Designing a Nanobody Against a Bacteriocin Immunity Protein

The target is a bacteriocin immunity protein from Lacticaseibacillus, or possibly one domain of it.

Target sequence: MMVSKDEVVQAMERLNTALAESHPNSDTARYVRQTLKNLTNSDGVAFTGTLQTFFNMAPSIKVSDNFAFSETEKALWDKVFSFKQLGSNLWGASL

Starting nanobody: QVQLVESGGALVQPGGSLRLSCAASGFPVRILYVRWYRQAPGKEREWVAGILPGDGGPSYEDSVEGRFTISRDDARNTVYLQMNSLKPEDTAVYYCAALRILGPGRYYQYWGQGTQVTVSS

In silico complex, binder last:
């Protein structure tokens, strides 16, 4: 199953909006915001590299912030991380 | 063990410049997520700037963007914060922090001792 750049960016935008409202001073919110900016401003290998870096770093940044997600935040986070499990489909045609 | 030592804090007049250094030992600074925070008396610690490992690039708090520049020197294992056009509001103790990521959900976080920046006439 192919995933478009727009779908990934939209999911990250929703996560960014939620975290900016609830935890604006957290490292997690800042990192999501920076990642969104980098994804929006990149294509191809730079886009996929940015996304892979996010999957590798974001869980540790979140844990270091010592706060719990709301149900809504957890769902938005899980939606973004669902793109990690697409593997070769993520690298296939649309990214 | 990762150790961070800040330096470069001083008394400076408004409009002046300073460069802060965060010298790391025990681990390559290139693969750390390094951030600068500051804390003024009676206020909460606030994030100022960060530089992602590798080629991930810098980011800045809105009030310092355009005036401050974070950079990394891999050969000296040091992260810098160049601060230009300093204002009295920039007066604070500046702290360097580094996040060493070991894997998903696994990390170490390190803090320096802080260096005092005072901007006053």
């Amino acid at each position: 199953m192919m995933v478009s750049k727009d779908e990934v960016v939209q999911a990250m935008e929703r996560l960014n909006t939620a975290l900016a409202e609830s935890h604006p001073n957290s490292d997690t919110a800042r990192y999501v915001r920076q990642t969104l900016k980098n994804l929006t401003n990149s294509d191809g290998v730079a886009f996929t590299g940015t996304l892979q870096t996010f999957f590798n770093m974001a869980p540790s940044i979140k844990v270091s912030d010592n706060f719990a997600f709301s149900e809504t935040e957890k769902a938005l986070w899980d939606k973004v991380f669902s793109f990690k499990q697409l593997g070769s489909n993520l690298w296939g045609a649309s990214l | 063990q990762v150790q961070l030592v800040e330096s470069g804090g001083a008394l400076v007049q408004p409009g002046g410049s300073l460069r802060l250094s965060c010298a790391a030992s025990g681990f390559p600074v290139r693969i750390l997520y390094v951030r600068w925070y500051r804390q003024a008396p009676g206020k909460e610690r606030e994030w100022v700037a960060g530089i992602l490992p590798g080629d991930g690039g810098p980011s800045y708090e809105d009030s310092v963007e355009g005036r401050f520049t974070i950079s990394r020197d891999d050969a000296r294992n040091t992260v810098y914060l160049q601060m230009n056009s300093l204002k009295p509001e920039d007066t604070a103790v500046y702290y360097c922090a580094a996040l060493r990521i070991l894997g998903p959900g696994r990390y170490y976080q390190y803090w320096g001792q802080g260096t005092q920046v005072t901007v006053s006439s």

Every structure and binding effect here comes from computer modelling, not measurement. Residues are numbered sequentially along each chain, not by an antibody scheme.

The starting design sits against the target's helices. Its CDR1 residue Arg35 forms a salt bridge with target Asp27, which also hydrogen-bonds to framework Tyr37, while framework Trp47 rests on target Arg30. In CDR2, Leu52 lies against target Tyr31 and Gln34, and Pro53 against target Met57. Binder Tyr33 and Leu99 cover target Ile61. The CDR3 backbone hydrogen-bonds to target Ser60, with binder Ile101 meeting target Met57 and Ser60, and binder Tyr107 meeting target Val63 and Ser64.

Each round makes replacements in the working design, the best nanobody so far.

Round 1. Problem: Binder Pro104, in CDR3, grazes target Pro59 and Ser60. Does P104L leave binding intact? Solution: Yes, predicted binding is essentially untouched, and proline stays. Leucine only brushes target Ser60. Binder Gly103 loses its hydrogen bond to that serine, perhaps offset by gains elsewhere, including binder Leu99 against target Ser64.

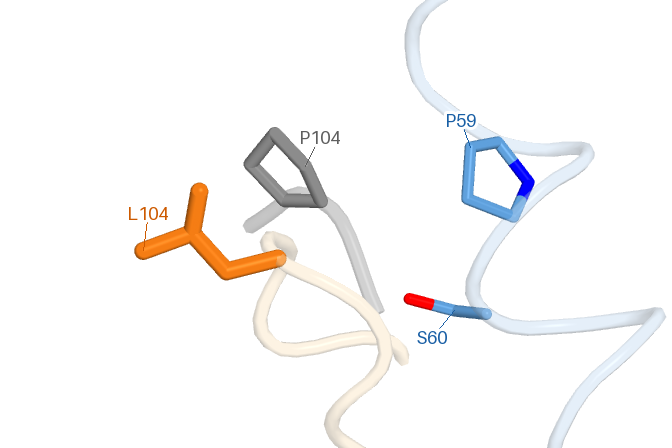
P104L beside target Pro59 and Ser60, with the old side chain gray, the new one orange and target residues blue. Each close-up shows one of several predicted models, with close polar atoms joined by dashes; the text goes by what most predictions agree on, which may be fewer bonds.

Round 2. Problem: Binder Arg35 pairs with target Asp27. Does R35G weaken or strengthen the grip? Solution: It greatly weakens the predicted grip and is dropped. No reliable pose emerges, probably because glycine cannot supply the salt bridge.

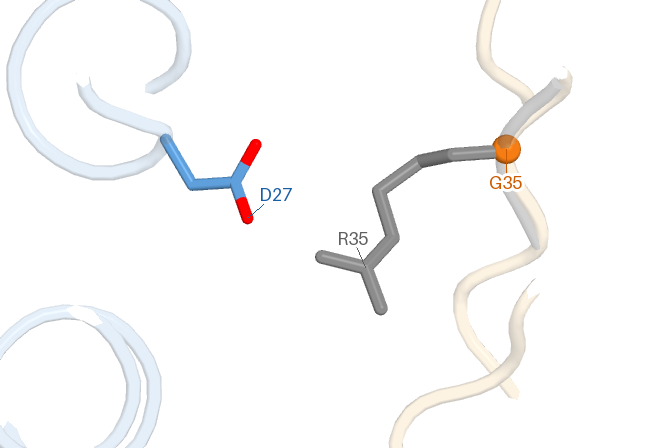
R35G laid onto the earlier design's pose, with target Asp27.

Round 3. Problem: Binder Leu52 lies against target Tyr31 and Gln34, and binder Arg106 bonds through its backbone to target Ser60. After L52N and R106G, is binding more or less avid? Solution: Less avid, the model suggests, so neither is kept. The pose is uncertain. Lost hydrophobic contact or a floppier CDR3 could be responsible.

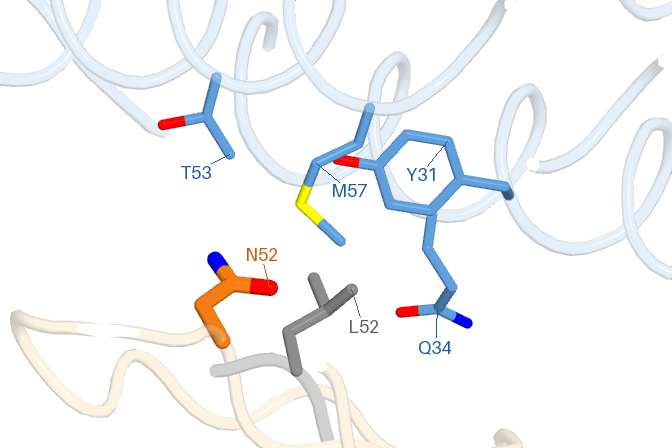
L52N with target Tyr31, Gln34, Thr53 and Met57.

Round 4. Problem: L52Y replaces the same leucine beside target Tyr31 and Gln34. Rank it against the working design: which binds more strongly? Solution: The variant is predicted stronger and becomes the working design. Tyrosine keeps those contacts and hydrogen-bonds to the backbone of target Tyr31, so a broad ring with a polar tip seems to suit this site. Binder Tyr33 also shifts from target Ile61 to Asp27.

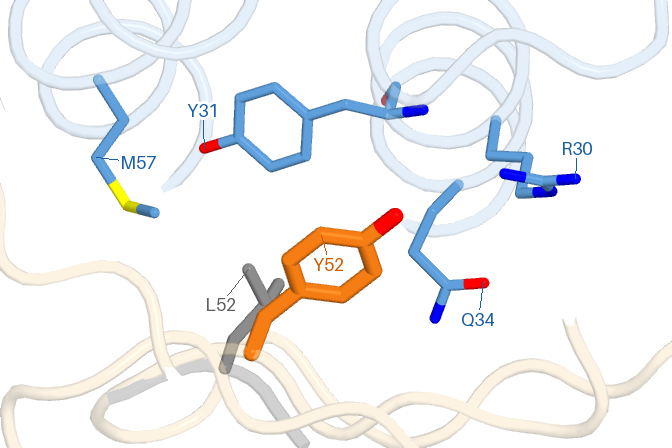
L52Y with target Arg30, Tyr31, Gln34 and Met57.

Round 5. Problem: Binder Ile31, in CDR1, has no steady target contact. Is I31S worse at binding than the working design? Solution: No, they are comparable in prediction, and isoleucine stays. Serine makes no lasting contact either, which likely explains the tolerance.

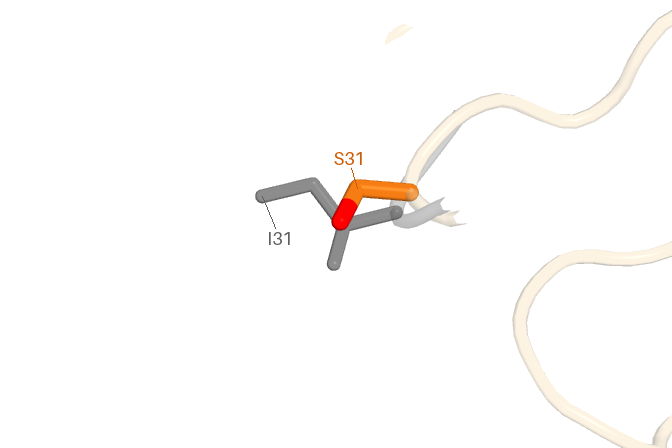
I31S, with no target residue close enough to draw.

Round 6. Problem: In CDR2, Gly57 skims target Gln34, and the Pro58 backbone hydrogen-bonds to it. Do G57I and P58I leave binding intact? Solution: No, they severely impair predicted binding and are discarded. The nanobody finds no dependable placement. Branched side chains may distort this loop, though their effects cannot be separated here.

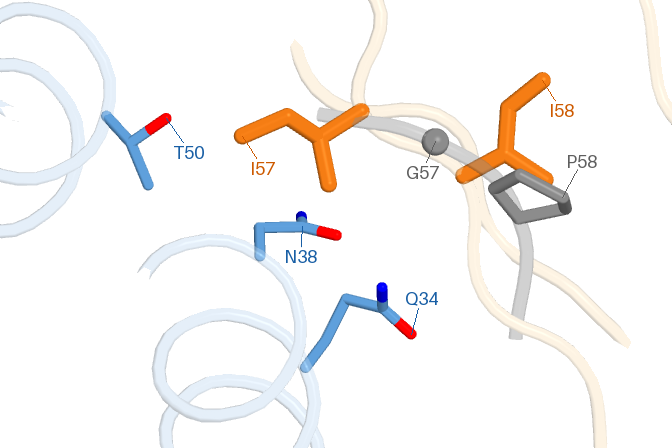
G57I and P58I with target Gln34, Asn38 and Thr50.

Round 7. Problem: Binder Tyr33 rests on target Asp27, and the backbone of binder Gly105 bonds to target Ser60. Would you say Y33N with G105S weakens or strengthens the grip? Solution: The pair sharply weakens the modelled grip and is dropped. No clear pose remains. Losing either the aromatic surface or glycine's backbone freedom might be the cause.

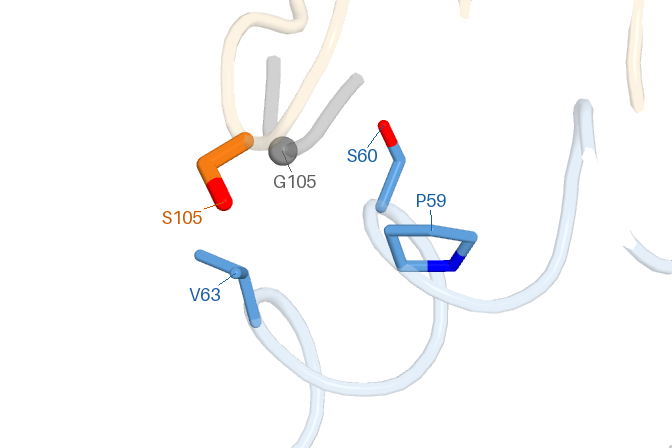
G105S with target Pro59, Ser60 and Val63.

Round 8. Problem: Binder Tyr52 contacts target Tyr31 and Gln34 and bonds to the former's backbone. After Y52I, is binding more or less avid? Solution: Far less avid, by prediction, so tyrosine stays. Isoleucine touches the same residues, but its side chain cannot hydrogen-bond. Binder Pro58 also loses its bond to target Gln34, suggesting that tyrosine helps seat CDR2.

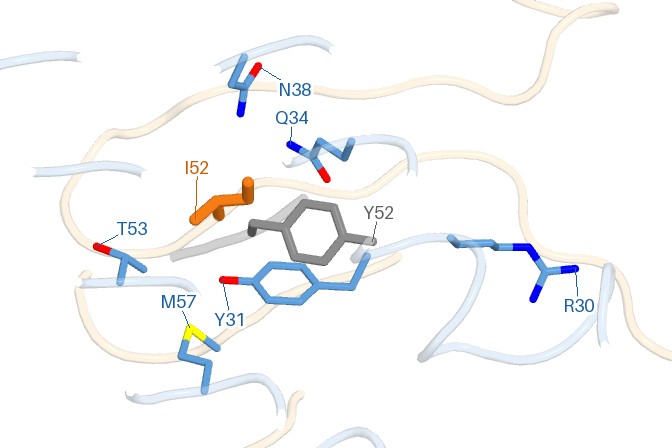
Y52I with target Arg30, Tyr31, Gln34, Asn38, Thr53 and Met57.

Round 9. Problem: Binder Gly57 only grazes target Gln34. Which binds more strongly, G57L or the working design? Solution: The working design, by a wide computed margin, and it stays. The variant has no convincing pose. The loop may need glycine's small size or flexibility, which could also account for round 6.

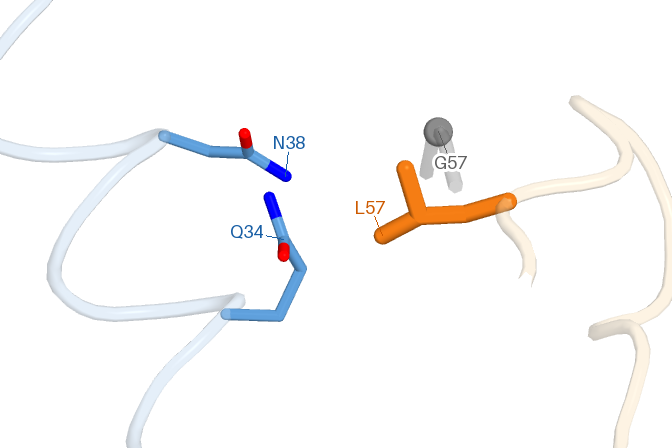
G57L with target Gln34 and Asn38.

Round 10. Problem: Binder Ser59, in CDR2, brushes target Gln34, and the binder's Arg106 backbone bonds to target Ser60. Is the variant with S59L and R106N worse at binding? Solution: Yes, it is predicted to be far worse and is rejected. Leu59 settles against target Arg30 and Gln34, while Asn106 hardly reaches target Ser60. Binder Tyr52, Gly56 and Pro58 lose hydrogen bonds, so leucine may displace CDR2, although neither replacement is tested alone.

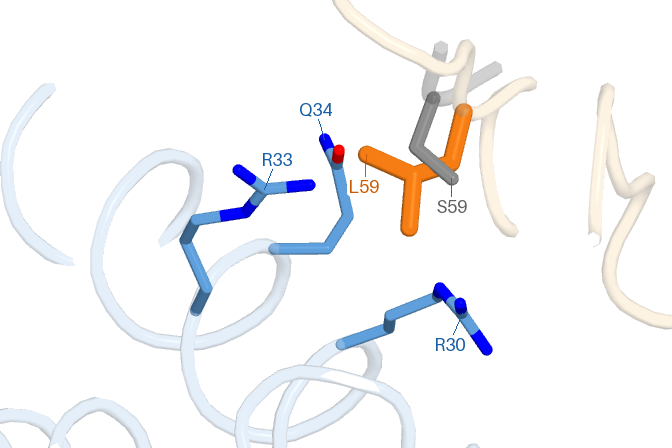
S59L with target Arg30, Arg33 and Gln34.

Round 11. Problem: Binder Arg35 makes the salt bridge to target Asp27. Does R35P leave binding intact? Solution: No, it badly impairs modelled binding, so arginine stays. As with glycine, no trustworthy pose results. The missing positive charge is the likely common cause, and proline may also strain the strand.

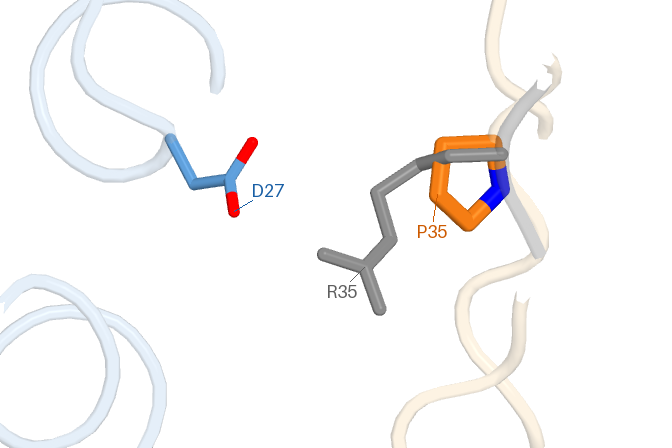
R35P with target Asp27.

Round 12. Problem: The backbones of binder Pro58 and Arg106 bond to target Gln34 and Ser60, respectively. Do P58T and R106D weaken or strengthen the grip? Solution: Neither; the predicted grip is essentially unchanged, and they are not adopted. Thr58 only skims target Gln34, Asp106 keeps the backbone bond, and binder Pro104 now rests on target Pro59. Position 106 probably tolerates the charge reversal because its backbone makes the contact.

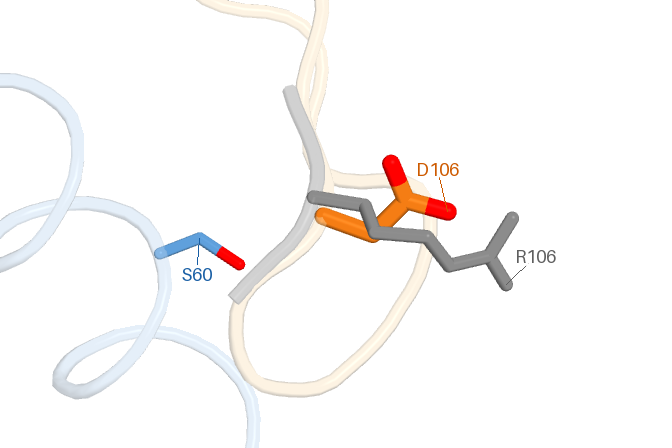
R106D with target Ser60.

Round 13. Problem: Binder Tyr52 engages target Tyr31 and Gln34, while CDR3's Ile101 meets target Met57 and Ser60. After Y52E and I101W, is binding more or less avid? Solution: Much less avid in the model, and both are discarded. The placement becomes unreliable. Glutamate puts a charge where a ring sat, and tryptophan may be too bulky; either could be to blame.

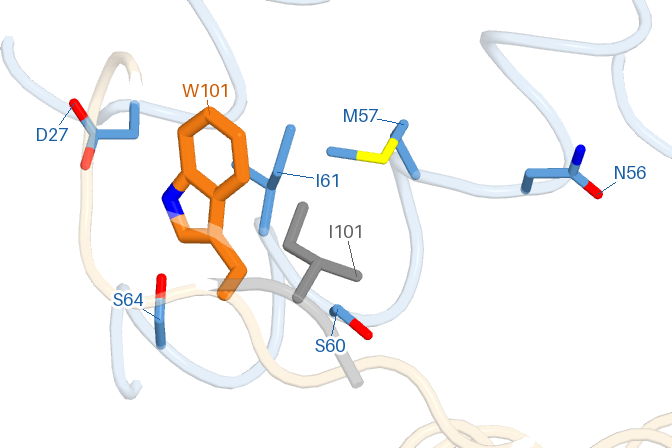
I101W with target Asp27, Asn56, Met57, Ser60, Ile61 and Ser64.

Round 14. Problem: Binder Gly56, in CDR2, bonds through its backbone to target Gln34 and Asn38. How does G56F rank against the working design? Solution: The working design is predicted to bind more strongly and stays. Phenylalanine reaches target Tyr31, Gln34, Thr35 and Thr50, but binder Tyr52 and Pro58 lose their hydrogen bonds. The added surface apparently fails to repay that loss.

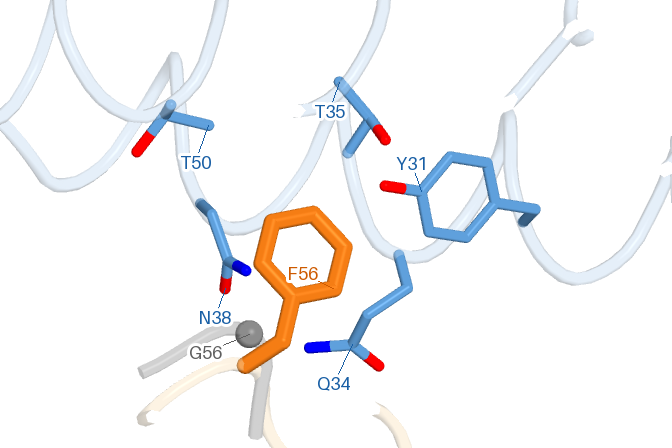
G56F with target Tyr31, Gln34, Thr35, Asn38 and Thr50.

Round 15. Problem: Binder Arg35 pairs with target Asp27, and CDR3's Tyr107 covers target Val63 and Ser64. Is the variant with R35G and Y107V worse at binding? Solution: Yes, far worse in prediction, and it is dropped. No settled pose appears. R35G alone does similar damage, so this says little about valine.

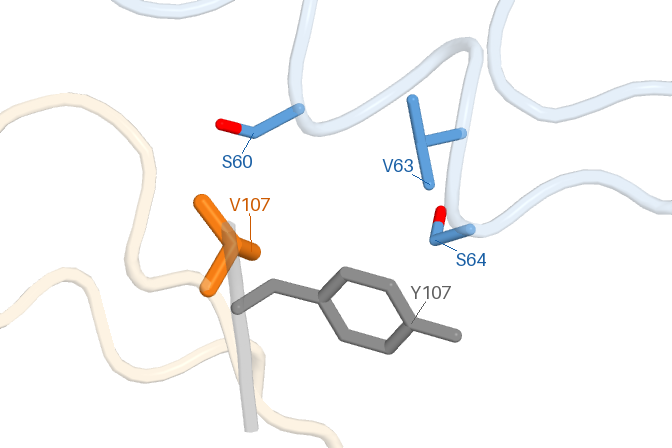
Y107V laid onto the earlier design's pose, with target Ser60, Val63 and Ser64.

Round 16. Problem: The binder's own Arg30, in CDR1, has no steady target contact. Does R30S leave binding intact? Solution: Yes, and it improves predicted binding, joining L52Y in the working design. Serine does not engage the target steadily either, so the contacts leave this gain unexplained.

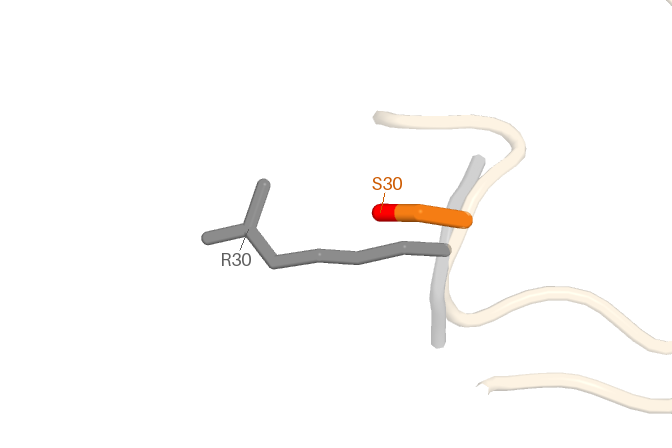
R30S, with no target residue close enough to draw.

Round 17. Problem: In CDR3, the Gly103 backbone bonds to target Ser60, while Tyr108 makes no lasting contact. Do G103N and Y108E weaken or strengthen the grip? Solution: They strengthen the computed grip, and both are carried forward. Asn103 keeps the backbone bond, Glu108 has no steady partner, and binder Pro104 gains contact with target Pro59. CDR3 may sit better, but neither replacement can be credited alone.

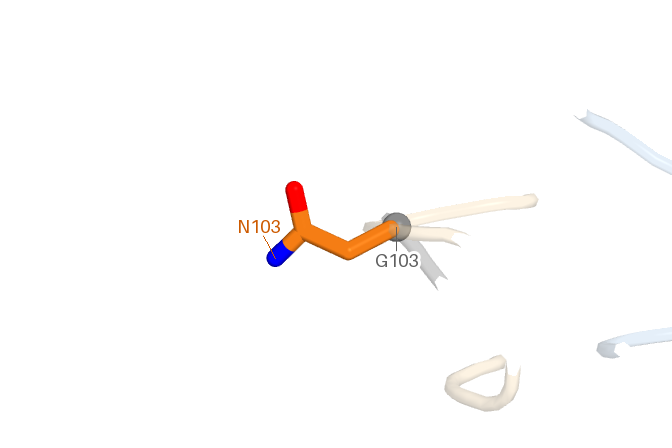
G103N, with no target residue close enough to draw.

Round 18. Problem: Binder Tyr52 still lies against target Tyr31 and Gln34, bonding to the former's backbone. After Y52L restores the starting residue, is binding more or less avid? Solution: Far less avid, the model indicates, so tyrosine stays. Leucine keeps the packing without the hydrogen bond. Binder Pro58 loses its bond to target Gln34, and binder Tyr33 returns to target Ile61 as binder Tyr37 takes over bonding to target Asp27. Position 52 thus seems to influence the wider interface.

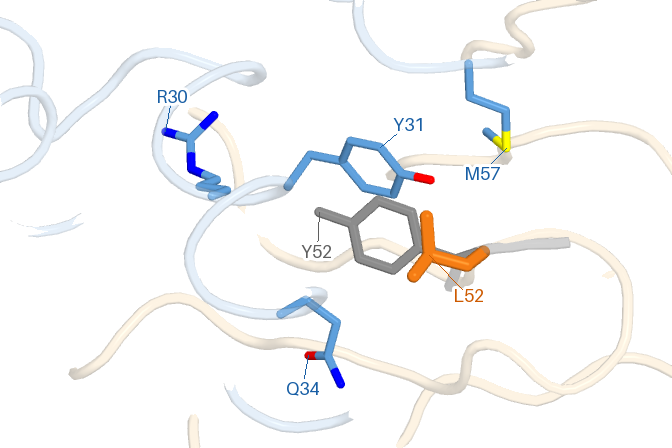
Y52L with target Arg30, Tyr31, Gln34 and Met57.

Round 19. Problem: Y52T puts threonine in place of the ring beside target Tyr31 and Gln34. Which binds more strongly, variant or working design? Solution: The working design is predicted far stronger and stays. The variant cannot be placed with confidence. Threonine has a hydroxyl but is probably too short to match tyrosine's reach and packing.

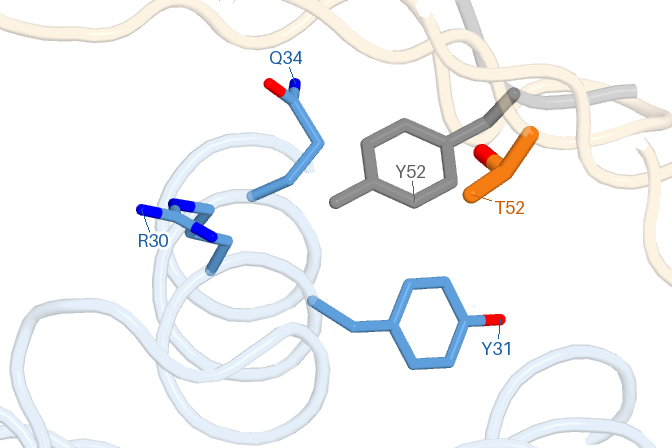
Y52T with target Arg30, Tyr31 and Gln34.

The best design overall carries R30S, L52Y, G103N and Y108E. It is predicted to bind far better than the start, with a confidently modelled interface.

Final nanobody: QVQLVESGGALVQPGGSLRLSCAASGFPVSILYVRWYRQAPGKEREWVAGIYPGDGGPSYEDSVEGRFTISRDDARNTVYLQMNSLKPEDTAVYYCAALRILNPGRYEQYWGQGTQVTVSS

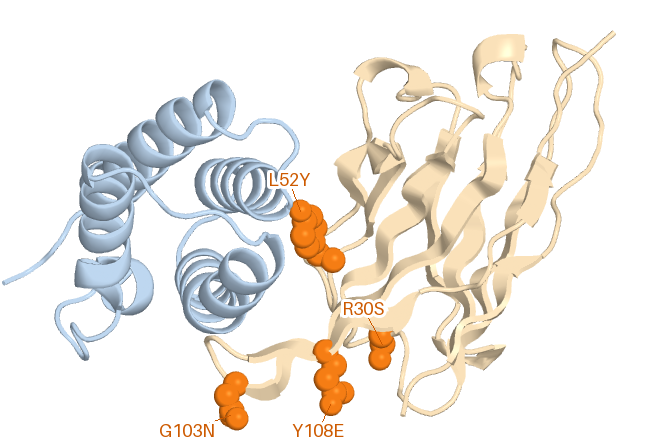
The final complex, with the target pale blue, the binder pale orange and side chains that differ from the start as orange spheres.

For this target, the predictions favor a positively charged arginine at binder position 35, facing target Asp27, and a tyrosine at 52, whose ring and hydroxyl both engage target Tyr31. They favor glycines at binder positions 56 and 57, where CDR2 runs close to target Gln34 and Asn38. In CDR3, the favored design offers backbone hydrogen bonds to target Ser60 and sets nonpolar Leu99 and Ile101 and aromatic Tyr107 against target Ile61, Met57 and Val63, though those side chains are never varied alone. Binder Ser30 and the pairing of Asn103 with Glu108 are favored for less certain reasons, while binder positions 31, 58, 104 and 106 tolerate some change. The predictions argue against removing the salt bridge, putting a smaller, nonaromatic residue at 52, or adding bulk to CDR2 at the expense of its hydrogen bonds.